The target is a GrpB family protein.

Target sequence: MRKIVVVPYENHWGEKFQAEAKRLKEAMPERVKIHHIGSTSVPGLAAKPIVDMIMEVENIERVDEWNKLFEKLGYIVKGENGISGRRFFMHGTEEKRSYHLHVFERGNPEIIRHLAFRDYMIAHCEEAEAYATLKNELATKYTYDGGKYTEGKTKFIRNIDKKAKEWLENNASE

Starting binder sequence: NEEEKIIEKLKEEVREINREAEDDDEAYRKFMKAMKKYKKKVAKMKGPSKEIYEQMREVKESFLMMQFNY

Folding the sequences together gives this model.
Amino acid sequence: MRKIVVVPYENHWGEKFQAEAKRLKEAMPERVKIHHIGSTSVPGLAAKPIVDMIMEVENIERVDEWNKLFEKLGYIVKGENGISGRRFFMHGTEEKRSYHLHVFERGNPEIIRHLAFRDYMIAHCEEAEAYATLKNELATKYTYDGGKYTEGKTKFIRNIDKKAKEWLENNASE
Amino acid sequence: NEEEKIIEKLKEEVREINREAEDDDEAYRKFMKAMKKYKKKVAKMKGPSKEIYEQMREVKESFLMMQFNY
């Protein structure tokens, strides 16, 4: 039975991101961009202590040639795992997941969607606090029911994605 | 109604997969099988609504969002 654990925001999540991003950048056979995304990238936002990262590459198909390199760095190779045009890698165990790495080709619209969510939540602390409250309530109610925990968050996340997209478009329309 | 029952059965099956799977690979594999099964059921219905397809898409999106720590 997998337990849902949501903890208060921890400042060292940014440090964990920077250290792992540096380790990845130094190991990659080409120059890459790596972004901190997800709830751990939003100061003040309670989250599971798993750091999500997006890596931008020039050619997503070339990443399949790097699978053994990622394995040497401690990542489990997942392929697309349901998201077309992604390469997904997980670091850590089922009980102690450390990192999620999502690799996308530069220009993939998924990149902008995740960055917009992050930036919107950073700019709108009331939304981040409301989301933290919701997650804590769901984690208490559905501690051993990850499906219901996730189901309870989905509407909020979709609403934020809509707001973030509109917010980004309005700020970019100058 | 029949579409609501199908969606609730799909959601319950997905929740059971998430509760019972030993790891993420088993969960994903069983999830994909469930989605394929219910897509076939909907395809055999007479005049399935846009709503049931939209709800199935939402179930898939919700499941895949578990791969992100949002």
């Amino acid at each position: 039975m997998r337990k849902i654990v949501v903890v208060p925001y921890e400042n060292h999540w940014g440090e964990k991101f920077q250290a792992e991003a540096k380790r990845l950048k130094e190991a990659m056979p080409e120059r890459v961009k790596i972004h901190h995304i997800g709830s751990t990238s939003v100061p003040g936002l309670a989250a599971k202590p798993i750091v999500d990262m997006i890596m931008e590459v020039e050619n997503i198909e070339r990443v399949d040639e790097w699978n053994k390199l990622f394995e040497k760095l401690g990542y489990i190779v997942k392929g697309e795992n349901g998201i077309s045009g992604r390469r997904f890698f997980m670091h850590g165990t089922e009980e102690k997941r450390s990192y999620h790495l999502h690799v996308f080709e530069r220009g993939n619209p998924e990149i902008i969607r995740h960055l917009a969510f992050r930036d919107y939540m950073i700019a709108h602390c009331e939304e981040a606090e409301a989301y933290a409250t919701l997650k804590n309530e769901l984690a208490t109610k559905y501690t051993y029911d990850g499906g219901k925990y996730t189901e309870g968050k989905t509407k909020f996340i979709r609403n934020i994605d809509k707001k973030a997209k509109e917010w980004l478009e309005n700020n970019a329309s100058e | 109604n029949e579409e609501e029952k199908i969606i609730e059965k799909l959601k319950e099956e997905v929740r059971e997969i998430n509760r019972e799977a030993e790891d993420d690979d088993e969960a994903y594999r069983k999830f994909m099988k469930a989605m394929k099964k219910y897509k076939k059921k909907v395809a055999k219905m007479k005049g399935p609504s846009k709503e049931i397809y939209e709800q199935m898409r939402e179930v898939k999106e919700s499941f895949l969002m578990m791969q992100f720590n949002y």

All structures and binding outcomes described here come from computational prediction, not from measurement.

The first trial makes the edits R15F, F68W and Y70F in the starting binder. The variant's predicted affinity sinks far below that of the start. Originally, binder R15 forms a salt bridge with target E151, F68 rests against target I37, I83, H102 and H114, and Y70 hydrogen-bonds to H114 while lying against target G38, F117 and I157. The edits remove a charge and a hydroxyl and enlarge a ring, but the variant cannot be placed reliably on the target, so the cause stays open. The starting design remains the current lead.

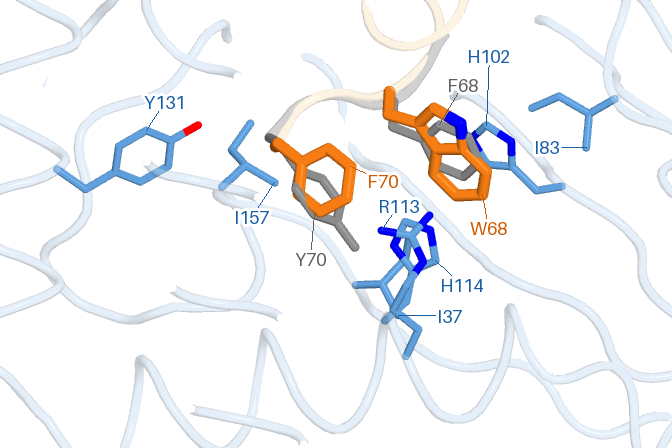
Binder edits Y70F and F68W, with old side chains in gray, new ones in orange, and target residues including I37, I83, H102 and H114 in blue. Only one of the repeated predictions is pictured each time, with dashes for its possible hydrogen bonds; only those that persist from model to model count as bonds in the text.

Against the current lead, the combination of N18H, N69L and Y70Q is predicted to lose heavily on binding. Binder N69, in the C-terminal tail, hydrogen-bonds through its side chain to the backbone of target K48 and I50, and through its backbone to target S39 and D52. Leucine has no side-chain amide and only grazes this region. Binder H18 still touches target G147, and Q70 keeps the hydrogen bond to target H114, so the lost asparagine network is the likeliest cause, although the trial does not isolate it.

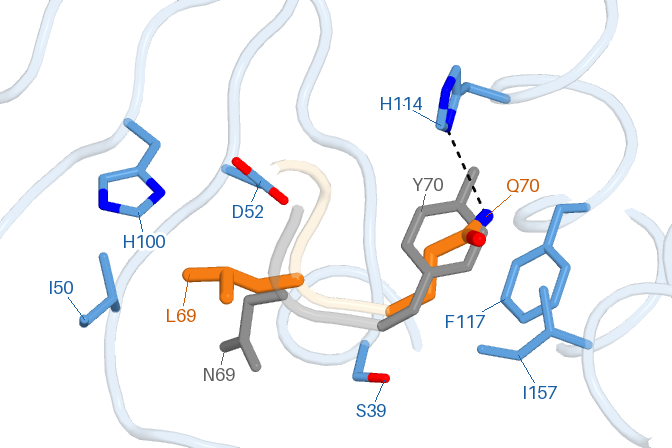
Binder edits Y70Q and N69L, with target S39, I50, D52, H114 and F117.

For binding to the target, K11R, R15E and D24S together are computed to be very harmful. Binder position 11 has no lasting contact before or after. Reversing the charge at position 15 removes the salt bridge to target E151, and serine at 24 gives up the one to target R2. The binder settles into a different pose, with S24 against target R113, which suggests that these charge pairs help to orient it.

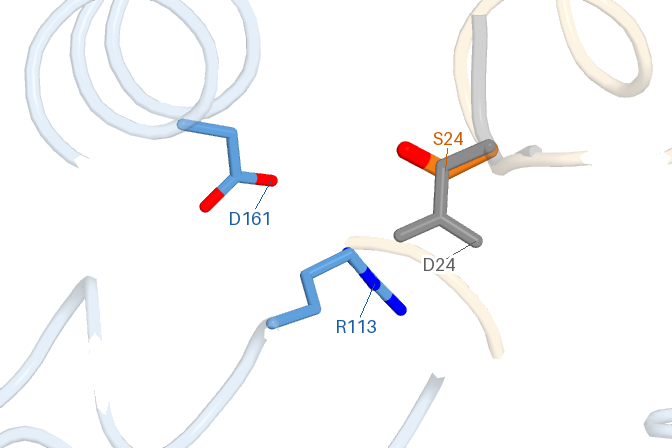
Binder edit D24S, with the old binder laid onto the new pose and target R113 and D161 shown.

The mutant carrying R19K, D23T and F68W looks like an improvement in the prediction. Binder W68 keeps the partners of the phenylalanine and also reaches target I54 and F104, so the larger ring plausibly fills this pocket better. T23 lies against target E94 much as the aspartate does, while K19 loses the arginine's salt bridge to target D145. Nearby, binder Y70 trades its hydrogen bond to target H114 for one to R113. Tryptophan is the most appealing explanation, but the edits arrive together, and all three pass into the current lead.

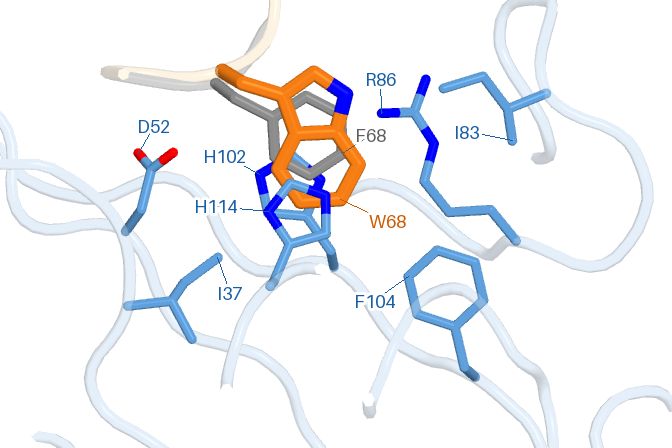
Binder edit F68W, with target I37, I83, H102, F104 and H114.

Next come R15F, S62I and Y70E, and the predicted outcome is a gain of affinity. Binder F15 replaces the salt bridge to target E151 with packing across G147, K148 and E151, a reminder that charged residues also offer nonpolar surface along their carbon chains. Binder I62 leans on target E151 too, whereas serine only skims that helix. E70 hydrogen-bonds to target H114 and stays against F117 and I157, despite the negative charge of target D161 nearby. Salt bridges also appear from binder K11 to target E151 and from binder E58 to target R158.

All three edits join the current lead. Notice that it now contains both R15F and F68W from the first trial: a poor result for a group of edits does not condemn every member.

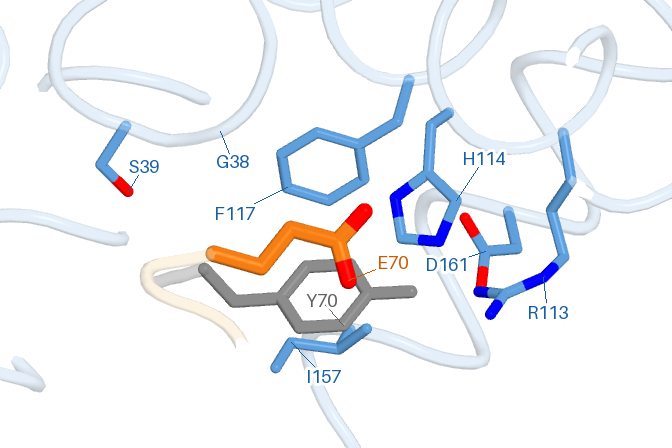
Binder edit Y70E, with target R113, H114, F117, I157 and D161.

With Y28W, E58Q and I62T, the modelled affinity drops far below that of the current lead. Binder Y28 lies on target N81 and G82 and hydrogen-bonds to the G82 backbone, whereas tryptophan merely brushes N81. Neutral Q58 loses the salt bridge to target R158. T62 still touches target E151, but binder K11 and F15 both lose hold of that residue. Several patches weaken at once, so no single edit can be blamed.

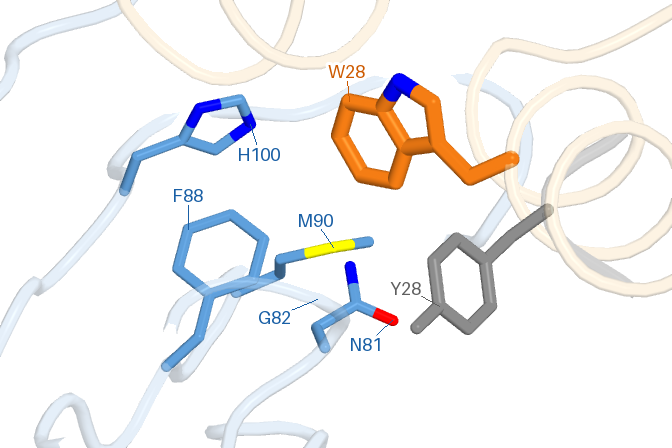
Binder edit Y28W, with target N81, G82, F88, M90 and H100.

Set against the current lead, the pair K11M and I62M is expected to lose on binding by a wide margin. Both binder positions contact target E151, K11 by a salt bridge and I62 by packing. Methionine cannot supply the charge, and its flexible chain may pack less firmly than branched isoleucine. These remain inferences, because no dependable pose emerges.

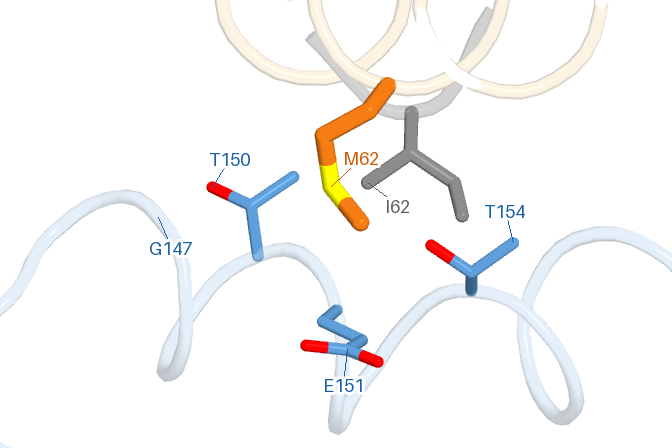
Binder edit I62M, with target G147, T150, E151 and T154.

The edits D24Q and N69W are predicted to do serious harm to binding. In the current lead, binder D24 forms salt bridges with target R2 and R97, which glutamine cannot reproduce. Tryptophan at 69 puts a bulky ring where a small amide bonds to the backbone of target K48 and I50. The variant's placement is uncertain, but the result agrees with the earlier losses involving these two positions.

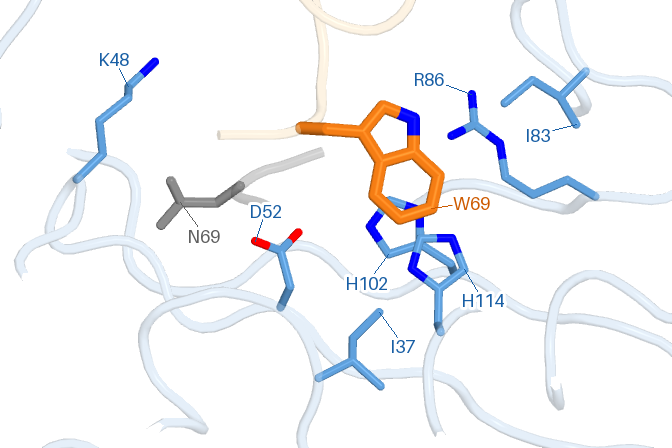
Binder edit N69W, with target I37, K48, D52, R86 and H102.

As modelled, the F15M, K19E and M65S mutant looks like a long step backward. It gives up the aromatic ring lying on target G147, K148 and E151, and shortens binder M65, which covers target T154 and I157, to a small polar serine. Binder K19 touches target M1, and a glutamate there might be repelled by target D145. Without a trustworthy pose, these possibilities cannot be separated.

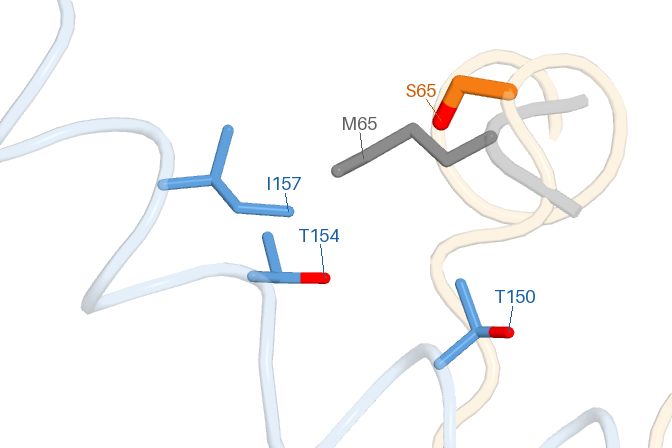
Binder edit M65S, with the variant laid onto the earlier design's pose and target T150, T154 and I157 shown.

For T23H with L64I, the predicted outcome is a large loss of affinity. Binder T23 rests on target E94, while histidine leaves it and makes only glancing contact with target K78 and M90. Binder N18 also loses its hydrogen bonds to target R2, and F15 its packing against target E151. I64 keeps contact with target G82 and adds I83, so the visible damage points more toward the loop edit, though a branched side chain at 64 could also disturb its helix.

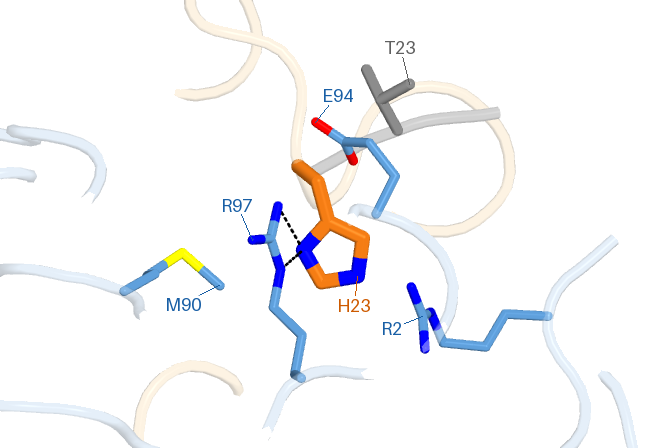
Binder edit T23H, with target R2, M90, E94 and R97.

The A21N, A27V and E61V variant's computed affinity falls far beneath that of the current lead. Both binder alanines sit near target R2, with A21 hydrogen-bonding to it through the backbone, so larger side chains may crowd this spot. Valine at 61 cannot keep the glutamate's salt bridge to target R158. Either effect could matter, but the predicted complex is too uncertain to say which.

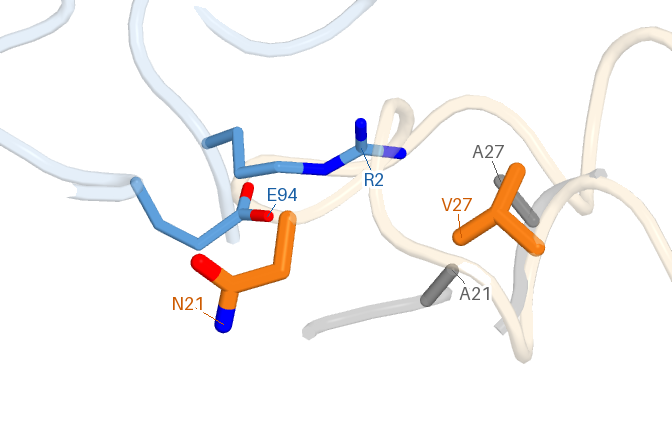
Binder edits A21N and A27V, with the variant laid onto the earlier design's pose and target R2 and E94 shown.

Against the current lead, V14S with K19R is predicted to win on binding. Binder K19 touches only target M1, whereas the restored arginine lies against target D145 and forms a salt bridge with it. Its longer reach and broad charged tip probably suit that carboxylate. Binder N18, I62 and E70 gain packing on target G147, T154 and H114, respectively, although K11 loses its salt bridge and M66 loosens from target T150. Binder position 14 has no persistent target contact in either form, but an indirect contribution remains possible. Both edits are carried into the current lead.

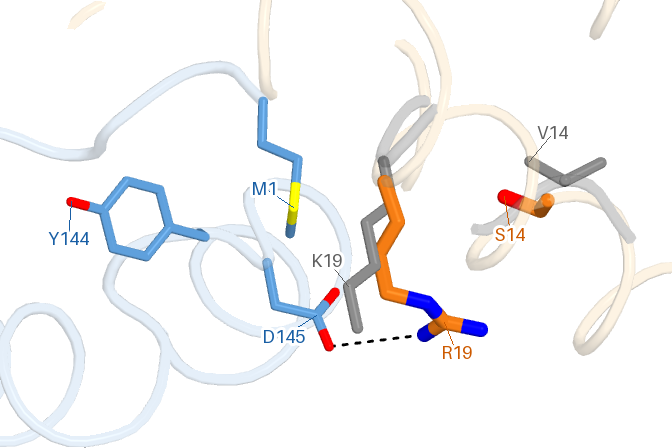
Binder edits K19R and V14S, with target M1, Y144 and D145.

For binding to the target, L64E with M66S is expected to be strongly detrimental. Binder E64 still touches target G82, and S66 packs against target T150, which methionine only grazes, so the direct contacts do not explain the result. Elsewhere, binder N18 loses a hydrogen bond to target R2, and I62 separates from target T154. One possible cost is placing a charge where leucine offers a nonpolar surface.

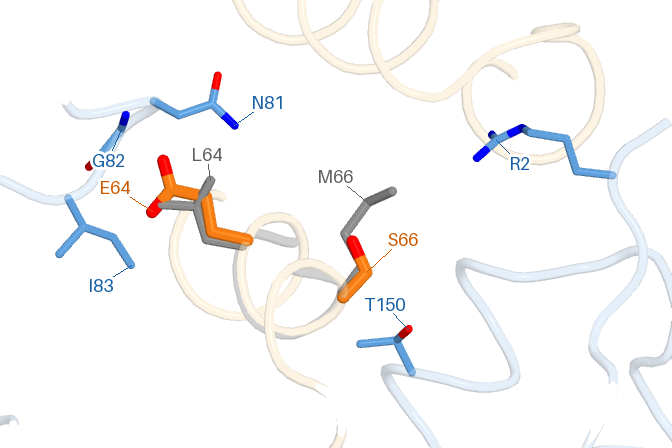
Binder edits L64E and M66S, with target R2, N81, G82, I83 and T150.

The E22W, D24N and M66L mutant looks like a major setback in predicted binding. Binder E22 and M66 hardly engage the target, while D24 forms a salt bridge with target R2. Asparagine keeps roughly the shape of aspartate but drops its charge, as do the serine and glutamine tried earlier. That pattern suggests the charge matters, although each replacement has companion edits and this variant yields no reliable pose.

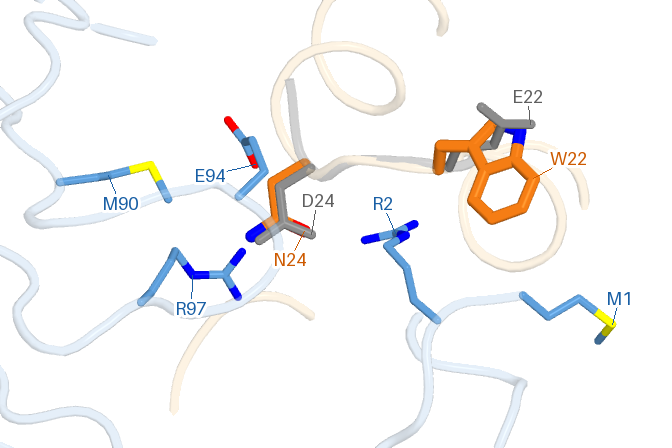
Binder edits D24N and E22W, with the variant laid onto the earlier design's pose and target M1, R2, E94 and R97 shown.

For I62K with E70Q, the prediction is a steep loss of affinity. Binder I62 packs against target E151 and T154, and E70 hydrogen-bonds to target H114 while sitting near D161. On paper, lysine could pair with E151 and glutamine could relieve the repulsion from D161, yet no convincing placement results. Isoleucine's compact nonpolar shape may be worth more than a new charge pair, or the charge at 70 may be useful. The current lead stays as it is.

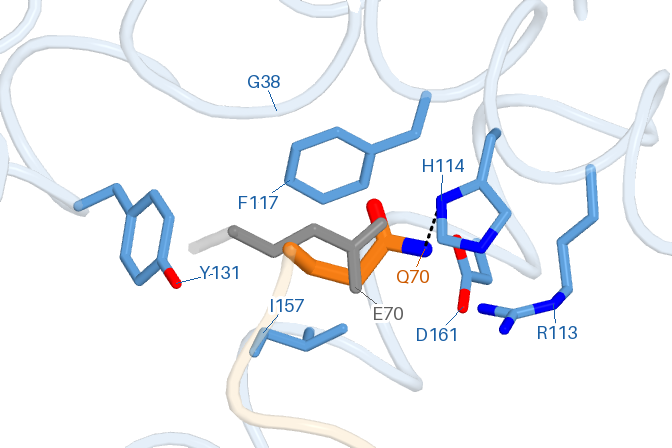
Binder edit E70Q, with target R113, H114, F117, Y131 and D161.

The best design overall carries V14S, R15F, D23T, S62I, F68W and Y70E, with position 19 back at its original arginine. It is predicted to bind far better than the start, and its interface is modelled with confidence.

Final binder sequence: NEEEKIIEKLKEESFEINREAETDDEAYRKFMKAMKKYKKKVAKMKGPSKEIYEQMREVKEIFLMMQWNE

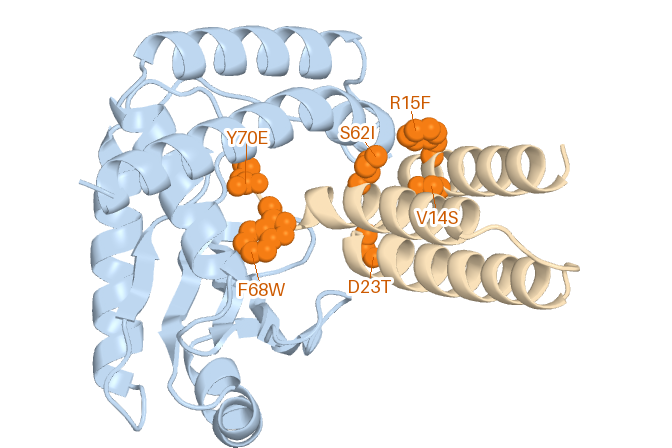
The whole final complex, with the target in pale blue, the binder in pale orange, and side chains that differ from the start as orange spheres.

The predictions favor a binder whose C-terminal residues fit closely into the target. Binder Q67 hydrogen-bonds to target N81, R86 and H100, and a large aromatic residue at 68 sits among target I37, I83, H102, F104 and H114. Position 69 appears to need asparagine's small amide for the backbone of target K48 and I50. At 70, the favored design has glutamate bonded to target H114, though that bond alone does not guarantee a good outcome.

Along the helices, the predictions favor nonpolar side chains at binder 15, 62 and 65, here phenylalanine, isoleucine and methionine, against the target stretch from G147 to I157. Binder Y28 and L64 cover target G82, N18 holds target R2, and T23 rests on target E94. Complementary charges complete the interface: binder R19 with target D145, D24 with target R2, D25 with target K78, and E58 and E61 with target R158.

The predictions disfavor designs that neutralize binder 24, 58 or 61, put a bulky nonpolar residue at 69, enlarge 23 or 28, or replace I62 or L64. Because every trial combines edits, these preferences are best read as patterns across designs rather than as the effects of single residues.